Designing a minibinder against FliW

How does a small protein cover a greasy patch while also satisfying the polar groups around it? That is the problem posed by this site on the bacterial flagellar assembly factor FliW, where aliphatic and aromatic side chains lie among glutamines, charged residues and exposed backbone. Every structure and every effect on binding described here is computed rather than measured.

The target sequence is: MKIVSKAYGEIEVDERQCIAFPNGLPGFERLNEFVLMDAHQQPFYWLQSTELVEVAFVMIDPHIFRPDYAVDPAPEDLEDLGFQDGDELLVFAILTIPEEQRRMTANLQGPILINKRNRVAKQIIHTDQRWQVRHNIFEELARTRAC

The 66-residue starting binder is: QATLEIERELPEEYFHKLPEFMKNFKRLLEQFGDIESVEAELHDDGSVTFTAYFKDEEARERFLNN

Backbone model:
Amino acid sequence: MKIVSKAYGEIEVDERQCIAFPNGLPGFERLNEFVLMDAHQQPFYWLQSTELVEVAFVMIDPHIFRPDYAVDPAPEDLEDLGFQDGDELLVFAILTIPEEQRRMTANLQGPILINKRNRVAKQIIHTDQRWQVRHNIFEELARTRAC
Amino acid sequence: QATLEIERELPEEYFHKLPEFMKNFKRLLEQFGDIESVEAELHDDGSVTFTAYFKDEEARERFLNN
């Protein structure tokens, strides 16, 4: 299928890349249809609205820079995701990328969860105080030991 | 040439992601510095050592201090 992306203009994507956000995202509650796609610069991803081209988010799997990262979705979050025993949830953190790349941060407090089986997604809110809205990725990568 | 060793260990529930983790950590690391290359070594206990290679000590210090 063809879509218009903020980053790359008109592109062709596989229908399996379509992701449903039944309740949208905070601040974008009426946008329900997105496409997950690889960014040209790996290992980043784009989450692109198919309904409003100006709405797109850069994301990363947070385990790449924070291997101890864990999500603990509430029962209500799992229900919203249509979660069943044996389902796999993909985990992404939304990035903020300023002009100076060393200042790049990840929102670890509000990860995006995607149920791989049904392609339904939600942004959840973490209660674990270790996970904050602005985690500096470069500082995490520059550590010689994770613990 | 200067080097830096970076140690990482995935929790056991994520061991199936080790190959992807090694690849992606290396790629991400290469984006943030004056790094010429990165080598990854997986150990028998599931821990990974990433060796970053820098052009010189000055490049390594810029990475560590910025």

The binder meets the target mainly through its first helix, with further contacts from its first strand and its C-terminal end. Each variant is made from the best design so far, called the template, and compared with it. All changes are in the binder.

1. F21, in the first helix, rests against target I64. What does F21Y do by adding a hydroxyl to the ring? It is expected to help, and this variant becomes the template. Y21 keeps the I64 contact, reaches target P67 and hydrogen bonds to the backbone of target H63 and I64. The likely gain is that the hydroxyl finds polar partners at no cost to the ring's packing.

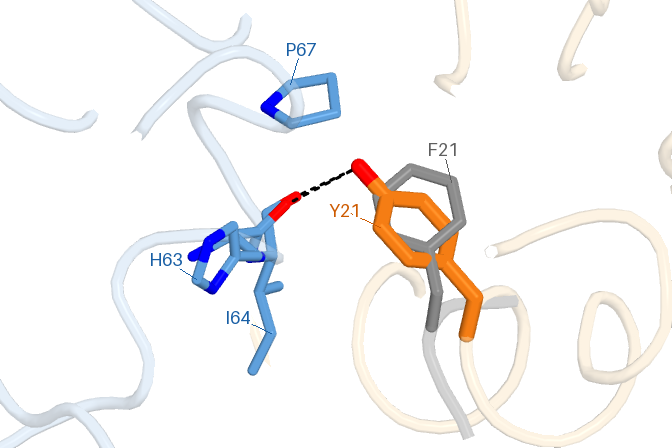
F21Y beside target H63, I64 and P67, with the old side chain in gray, the new one in orange and target residues in blue. Only one of the repeated predictions is pictured each time, with dashes for its possible hydrogen bonds; a bond that most other predictions lack is treated as absent in the text.

2. On the first strand, R8 hydrogen bonds to the backbone of target E140, L141 and R143 and leans on L141. How does R8T, which brings a residue well suited to strands, fare? The change is expected to hurt badly, so R8 stays. The binder can no longer be placed reliably on the target, probably because threonine is too short to reach the backbone groups that arginine engages.

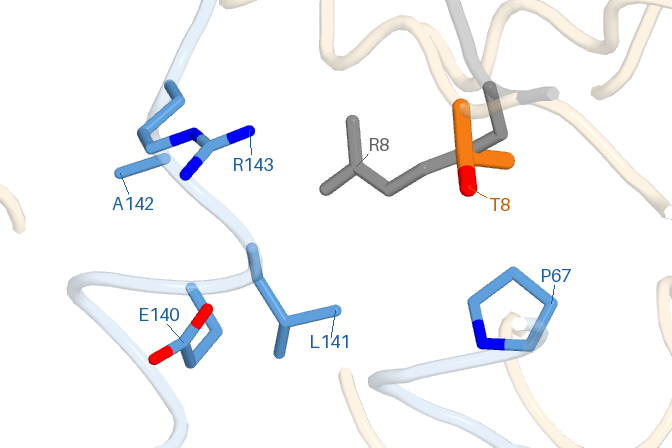
R8T with target P67 and the stretch from E140 to R143.

3. Y14, in the first helix, lies against target H63. What happens with Y14N, which trades the ring for a small amide? This is expected to hurt a great deal and is dropped. N14 has no lasting contact with the target, and binder Y21 loses its backbone hydrogen bonds and its packing on target I64. Reaching H63 may help steady this part of the helix.

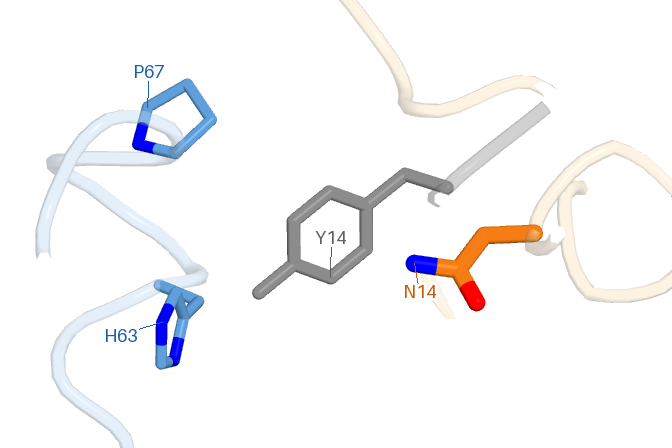
Y14N near target H63 and P67.

4. L28 points from the first helix into a hydrophobic cluster of target P43, F44, I60, I64, F65, I137 and L141. How does the cluster receive L28Y? Tyrosine is expected to hurt severely, and leucine remains. No dependable bound arrangement emerges. A plausible reading is that the space suits leucine and cannot house a longer ring with a polar tip.

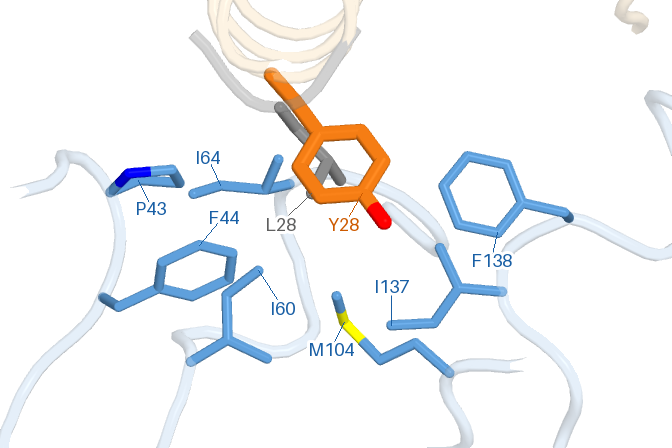
L28Y among target P43, F44, I60, I64 and I137.

5. Further along that helix, Q31 hydrogen bonds to the backbone of target Q42 and touches F44, while binder F32 nestles among target Q101, R102, M104, I137, F138 and L141. What comes of Q31L+F32M? The pair is expected to hurt and is not kept. L31 contacts target Q41 and F44, but its side chain cannot hydrogen bond. M32 packs only against target F138 and L141, with a backbone hydrogen bond to R102. Binder Y21 and R27 lose hydrogen bonds, although binder F63 gains target A142. Either change could be responsible.

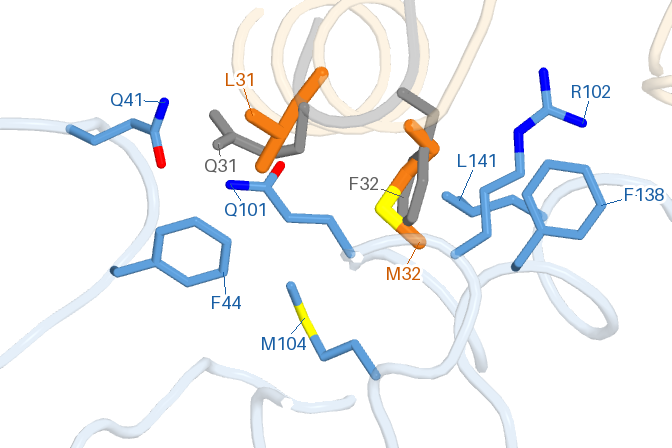
Q31L+F32M with target Q41, F44, R102, F138 and L141.

6. F25, also in the first helix, touches target L141, which belongs as well to the pocket around binder F32. What if F25E+F32L replaces both rings? Together the changes are expected to hurt heavily, and both phenylalanines stay. The variant has no trustworthy position on the target. A charge beside hydrophobic surface and a smaller residue in the pocket are both possible causes, which this variant cannot separate.

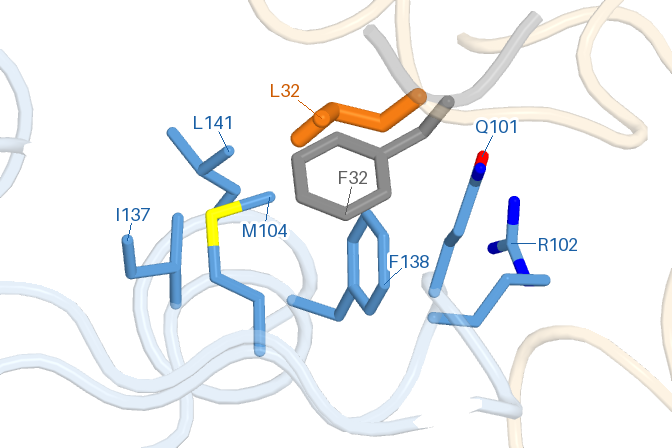
The F32L change amid target Q101, R102, M104, I137, F138 and L141.

7. R27, in the first helix, hydrogen bonds to target Q42 and lies along Q42 and P43. Does R27H make a difference? It is expected to leave binding about the same, so the template keeps arginine. H27 makes the same contacts, though a salt bridge between binder E7 and target R145 disappears. Hydrogen bonding and packing seem to matter more here than a full positive charge.

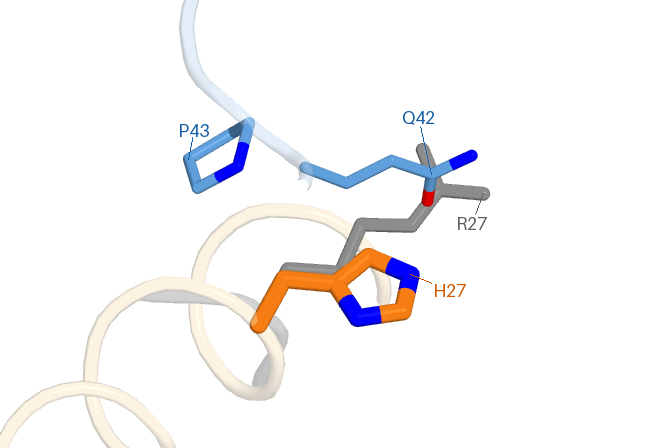
R27H next to target Q42 and P43.

8. Return to F25 and its contact with target L141. What does the extra hydroxyl of F25Y do? The expected effect is neutral, and F25 is retained. Y25 still touches L141 and adds a hydrogen bond to its backbone, while binder R8 gains one to the backbone of target F65. However, binder Y21 loses its bond to target H63, and binder R27 leaves target P43. The gains and losses may cancel.

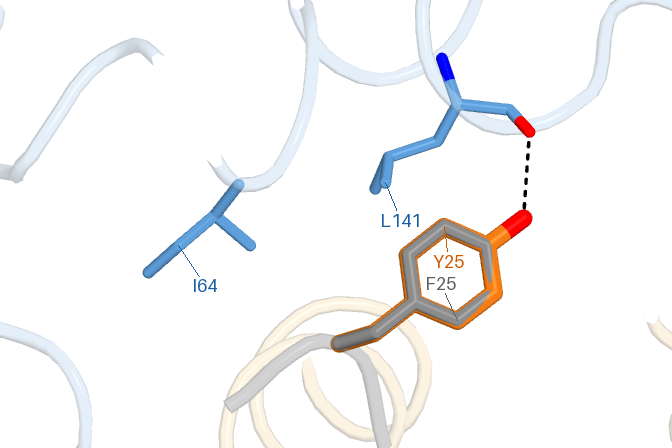
F25Y beside target I64 and L141.

9. Suppose the same ring against target L141 becomes a branched aliphatic group. How does F25I compare? It is expected to hurt greatly and is set aside. I25 only grazes target I64, and binder R27 loses target P43. Since tyrosine is tolerated, the position appears to need the reach or flat face of a ring, beyond simple hydrophobicity.

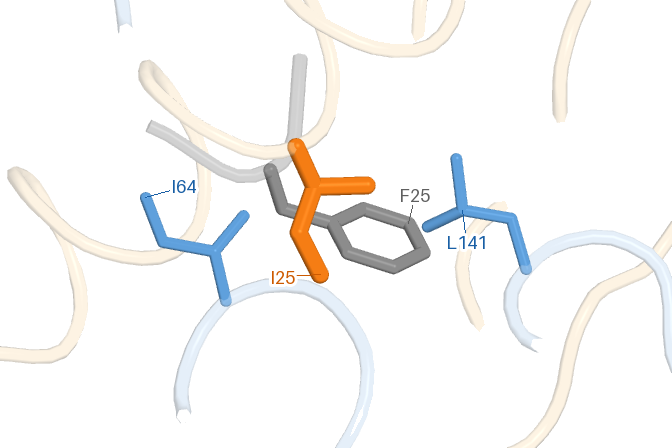
F25I with target I64 and L141.

10. Y14 contacts target H63, and the binder's terminal N66 hydrogen bonds through its backbone to target R102. What follows from Y14R+N66Q? This combination is expected to help, and both changes enter the template. R14 still lies against H63, while Q66 keeps the backbone bond and adds packing on target R102 and F138. Binder E7 now pairs backbone to backbone with target T144 and A146, although binder Y21 loses its hydrogen bonds and R27 its contact with target P43. The added packing and pairing may explain the gain, but neither change can be credited alone.

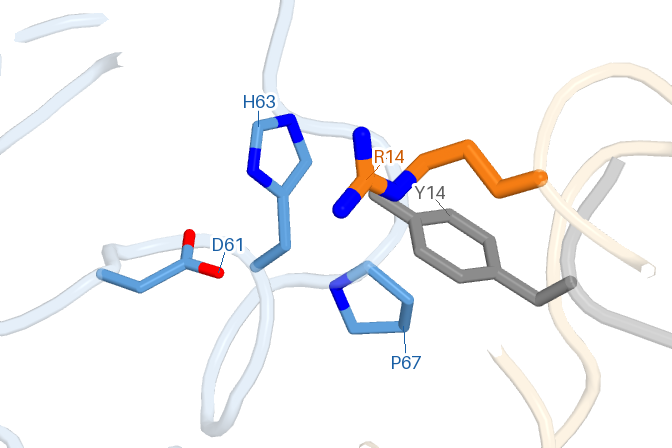
The Y14R change near target D61, H63 and P67.

11. N24, in the first helix, sits against target P43 and I64. Alanine favors helices, so what does N24A bring? It is expected to hurt sharply, and asparagine stays. A24 touches only I64, and binder E7 loses its backbone pairing, though binder L28 and L29 pick up target F65 and L141, respectively. A methyl group is probably too small to span P43 and I64.

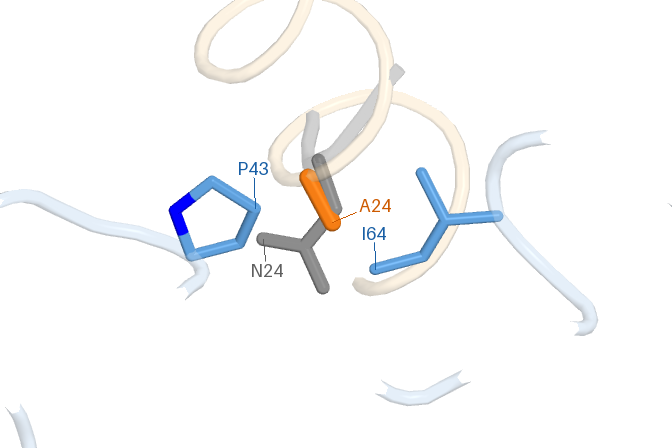
N24A beside target P43 and I64.

12. F32 occupies the pocket of target Q101, R102, M104, I137, F138 and L141. What does F32L do by itself? Leucine is expected to hurt, leaving the template unchanged. L32 keeps Q101, F138 and L141 and gains target F44, but gives up R102, M104 and I137, suggesting that it fills the pocket less well. The larger penalty for F25E+F32L hints that F25E did harm of its own, although the templates differ.

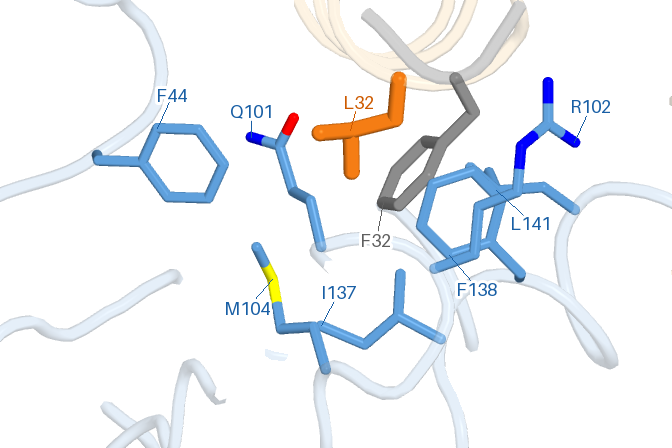
F32L among target F44, Q101, R102, M104, I137, F138 and L141.

13. R14 now provides the contact with target H63. How does a purely hydrophobic residue fare there, as in R14L? The change is expected to hurt badly, and R14 is kept. No reliable complex is predicted. With asparagine also faring poorly, the position seems to prefer a long side chain with a polar end, as tyrosine and arginine both have.

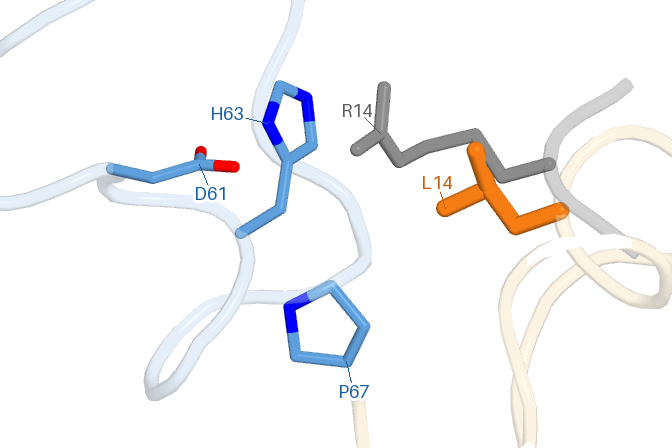
R14L with target D61, H63 and P67.

14. In this template, Q31 hydrogen bonds to target Q41 and the backbone of Q42, and packs against Q41 and F44. What about Q31K, which swaps the amide for an amine? Lysine is expected to hurt severely and is discarded. The binder's placement becomes uncertain. An amide both donates and accepts hydrogen bonds, whereas charged lysine only donates, which may suit these partners poorly.

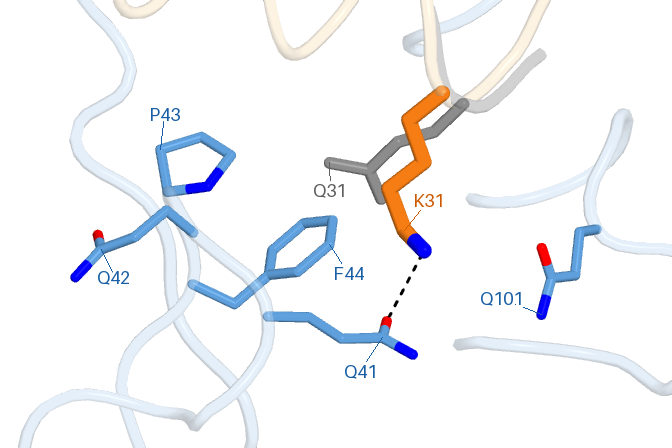
Q31K near target Q41, Q42, P43, F44 and Q101.

15. R27 rests on target Q42, and binder F32 sits in its pocket by target M104, I137 and F138. Where does R27A+F32Y lead? The pair is expected to hurt greatly, so neither change is adopted. There is no convincing bound structure to inspect. Losing the Q42 contact, burying a hydroxyl, or both could account for the result.

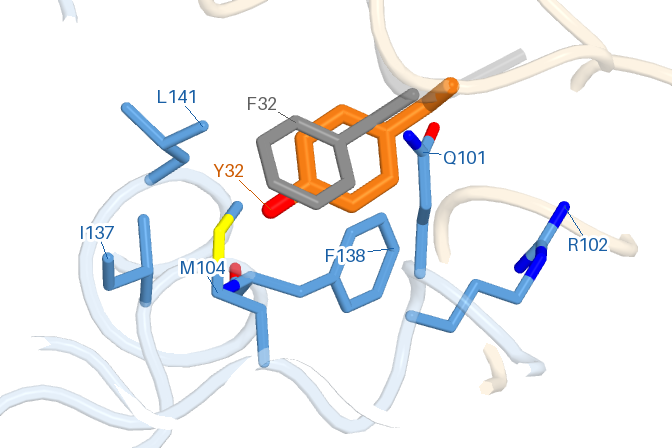
The F32Y change with target Q101, R102, M104, I137, F138 and L141.

16. In the second helix, binder F63 meets target F138. What is the effect of F63L? It is expected to hurt a great deal, and the ring stays. L63 still touches F138 and makes a backbone hydrogen bond to target R102. Despite some gains elsewhere, binder E7 loses its backbone pairing and binder R8 its bond to target R143. The ring may help seat the binder as a whole, but the local contacts do not explain so large a penalty.

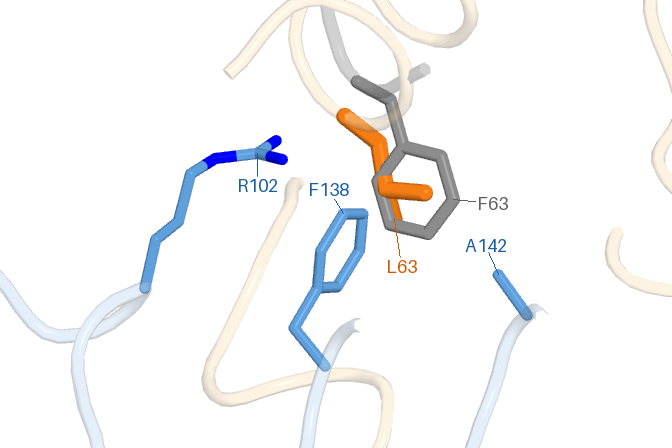
F63L beside target R102, F138 and A142.

17. E5, on the first strand, only brushes target T144. Does E5D, with the same charge on a shorter arm, matter? It is expected to hurt, so glutamate remains. D5 brushes T144 just as lightly, while binder E7 loses its backbone bond to target A146 and binder L28 gains target F65. Aspartate's weaker preference for strands may be the cause.

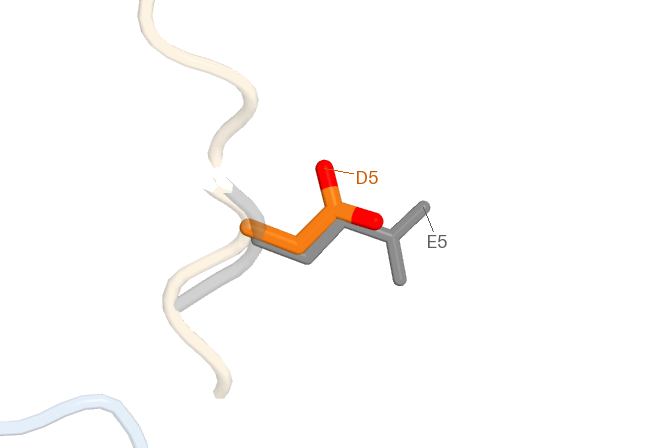
E5D on the binder, with no target residue close enough to be drawn.

18. M22, in the first helix, has no persistent contact with the target. What does M22T do? Threonine is expected to help, and it joins the template. T22 makes no lasting contact either, but the first strand's contacts shift. Binder I6 gains target L141, and binder R8 gains target P67 and a bond to the backbone of F65 while losing its bond to the backbone of E140. Binder E7 loses its backbone pairing. The effect is presumably indirect, and the contacts do not settle its cause.

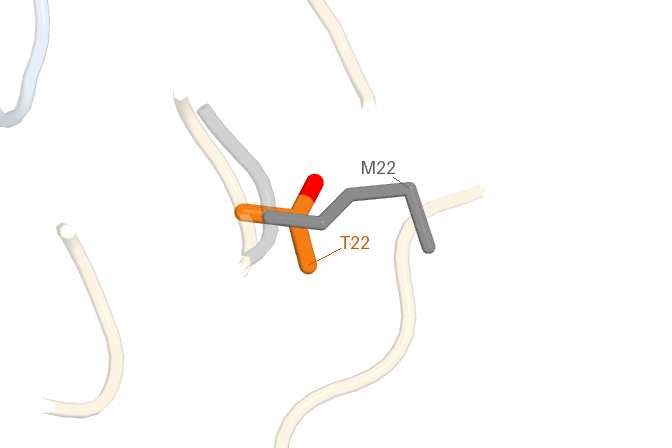
M22T on the binder, with no target residue near enough to appear.

The best design overall carries Y14R+F21Y+M22T+N66Q, which together are expected to help greatly relative to the start, and its interface is predicted with confidence.

Its sequence is: QATLEIERELPEERFHKLPEYTKNFKRLLEQFGDIESVEAELHDDGSVTFTAYFKDEEARERFLNQ

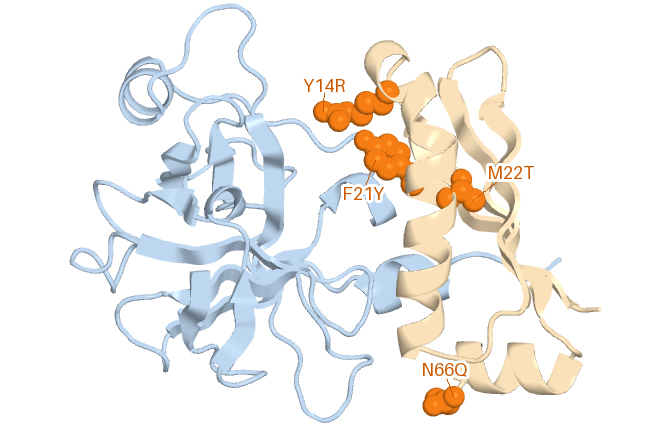
The whole final complex, with the target in pale blue, the binder in pale orange and the side chains that differ from the start as orange spheres.

What, then, does FliW want from a binder? The predictions favor a closely fitted hydrophobic center. That means leucine at binder position 28 against target F44, I60, I64 and F65, an aromatic ring at 25 against target L141, and phenylalanines at 32 and 63 around target F138.

Around that center, they favor polar side chains with enough reach. These are arginine at binder position 8 for the target backbone, arginine or tyrosine at 14 for target H63, tyrosine nearby at 21, asparagine at 24 across target P43 and I64, and glutamine at 31 for target Q41 and Q42. Binder position 27 accepts arginine or histidine. Threonine at 22 is favored without steady contact, while glutamine at 66 is supported only in company with Y14R.

The predictions argue against shortening binder residues 5, 8, 14 or 24, replacing the rings at 25, 32 or 63 with aliphatic groups, or placing tyrosine at 28 or lysine at 31. Hydroxyls sum up how local these preferences are, since tyrosine is expected to help at 21, to change little at 25 and to hurt badly at 28.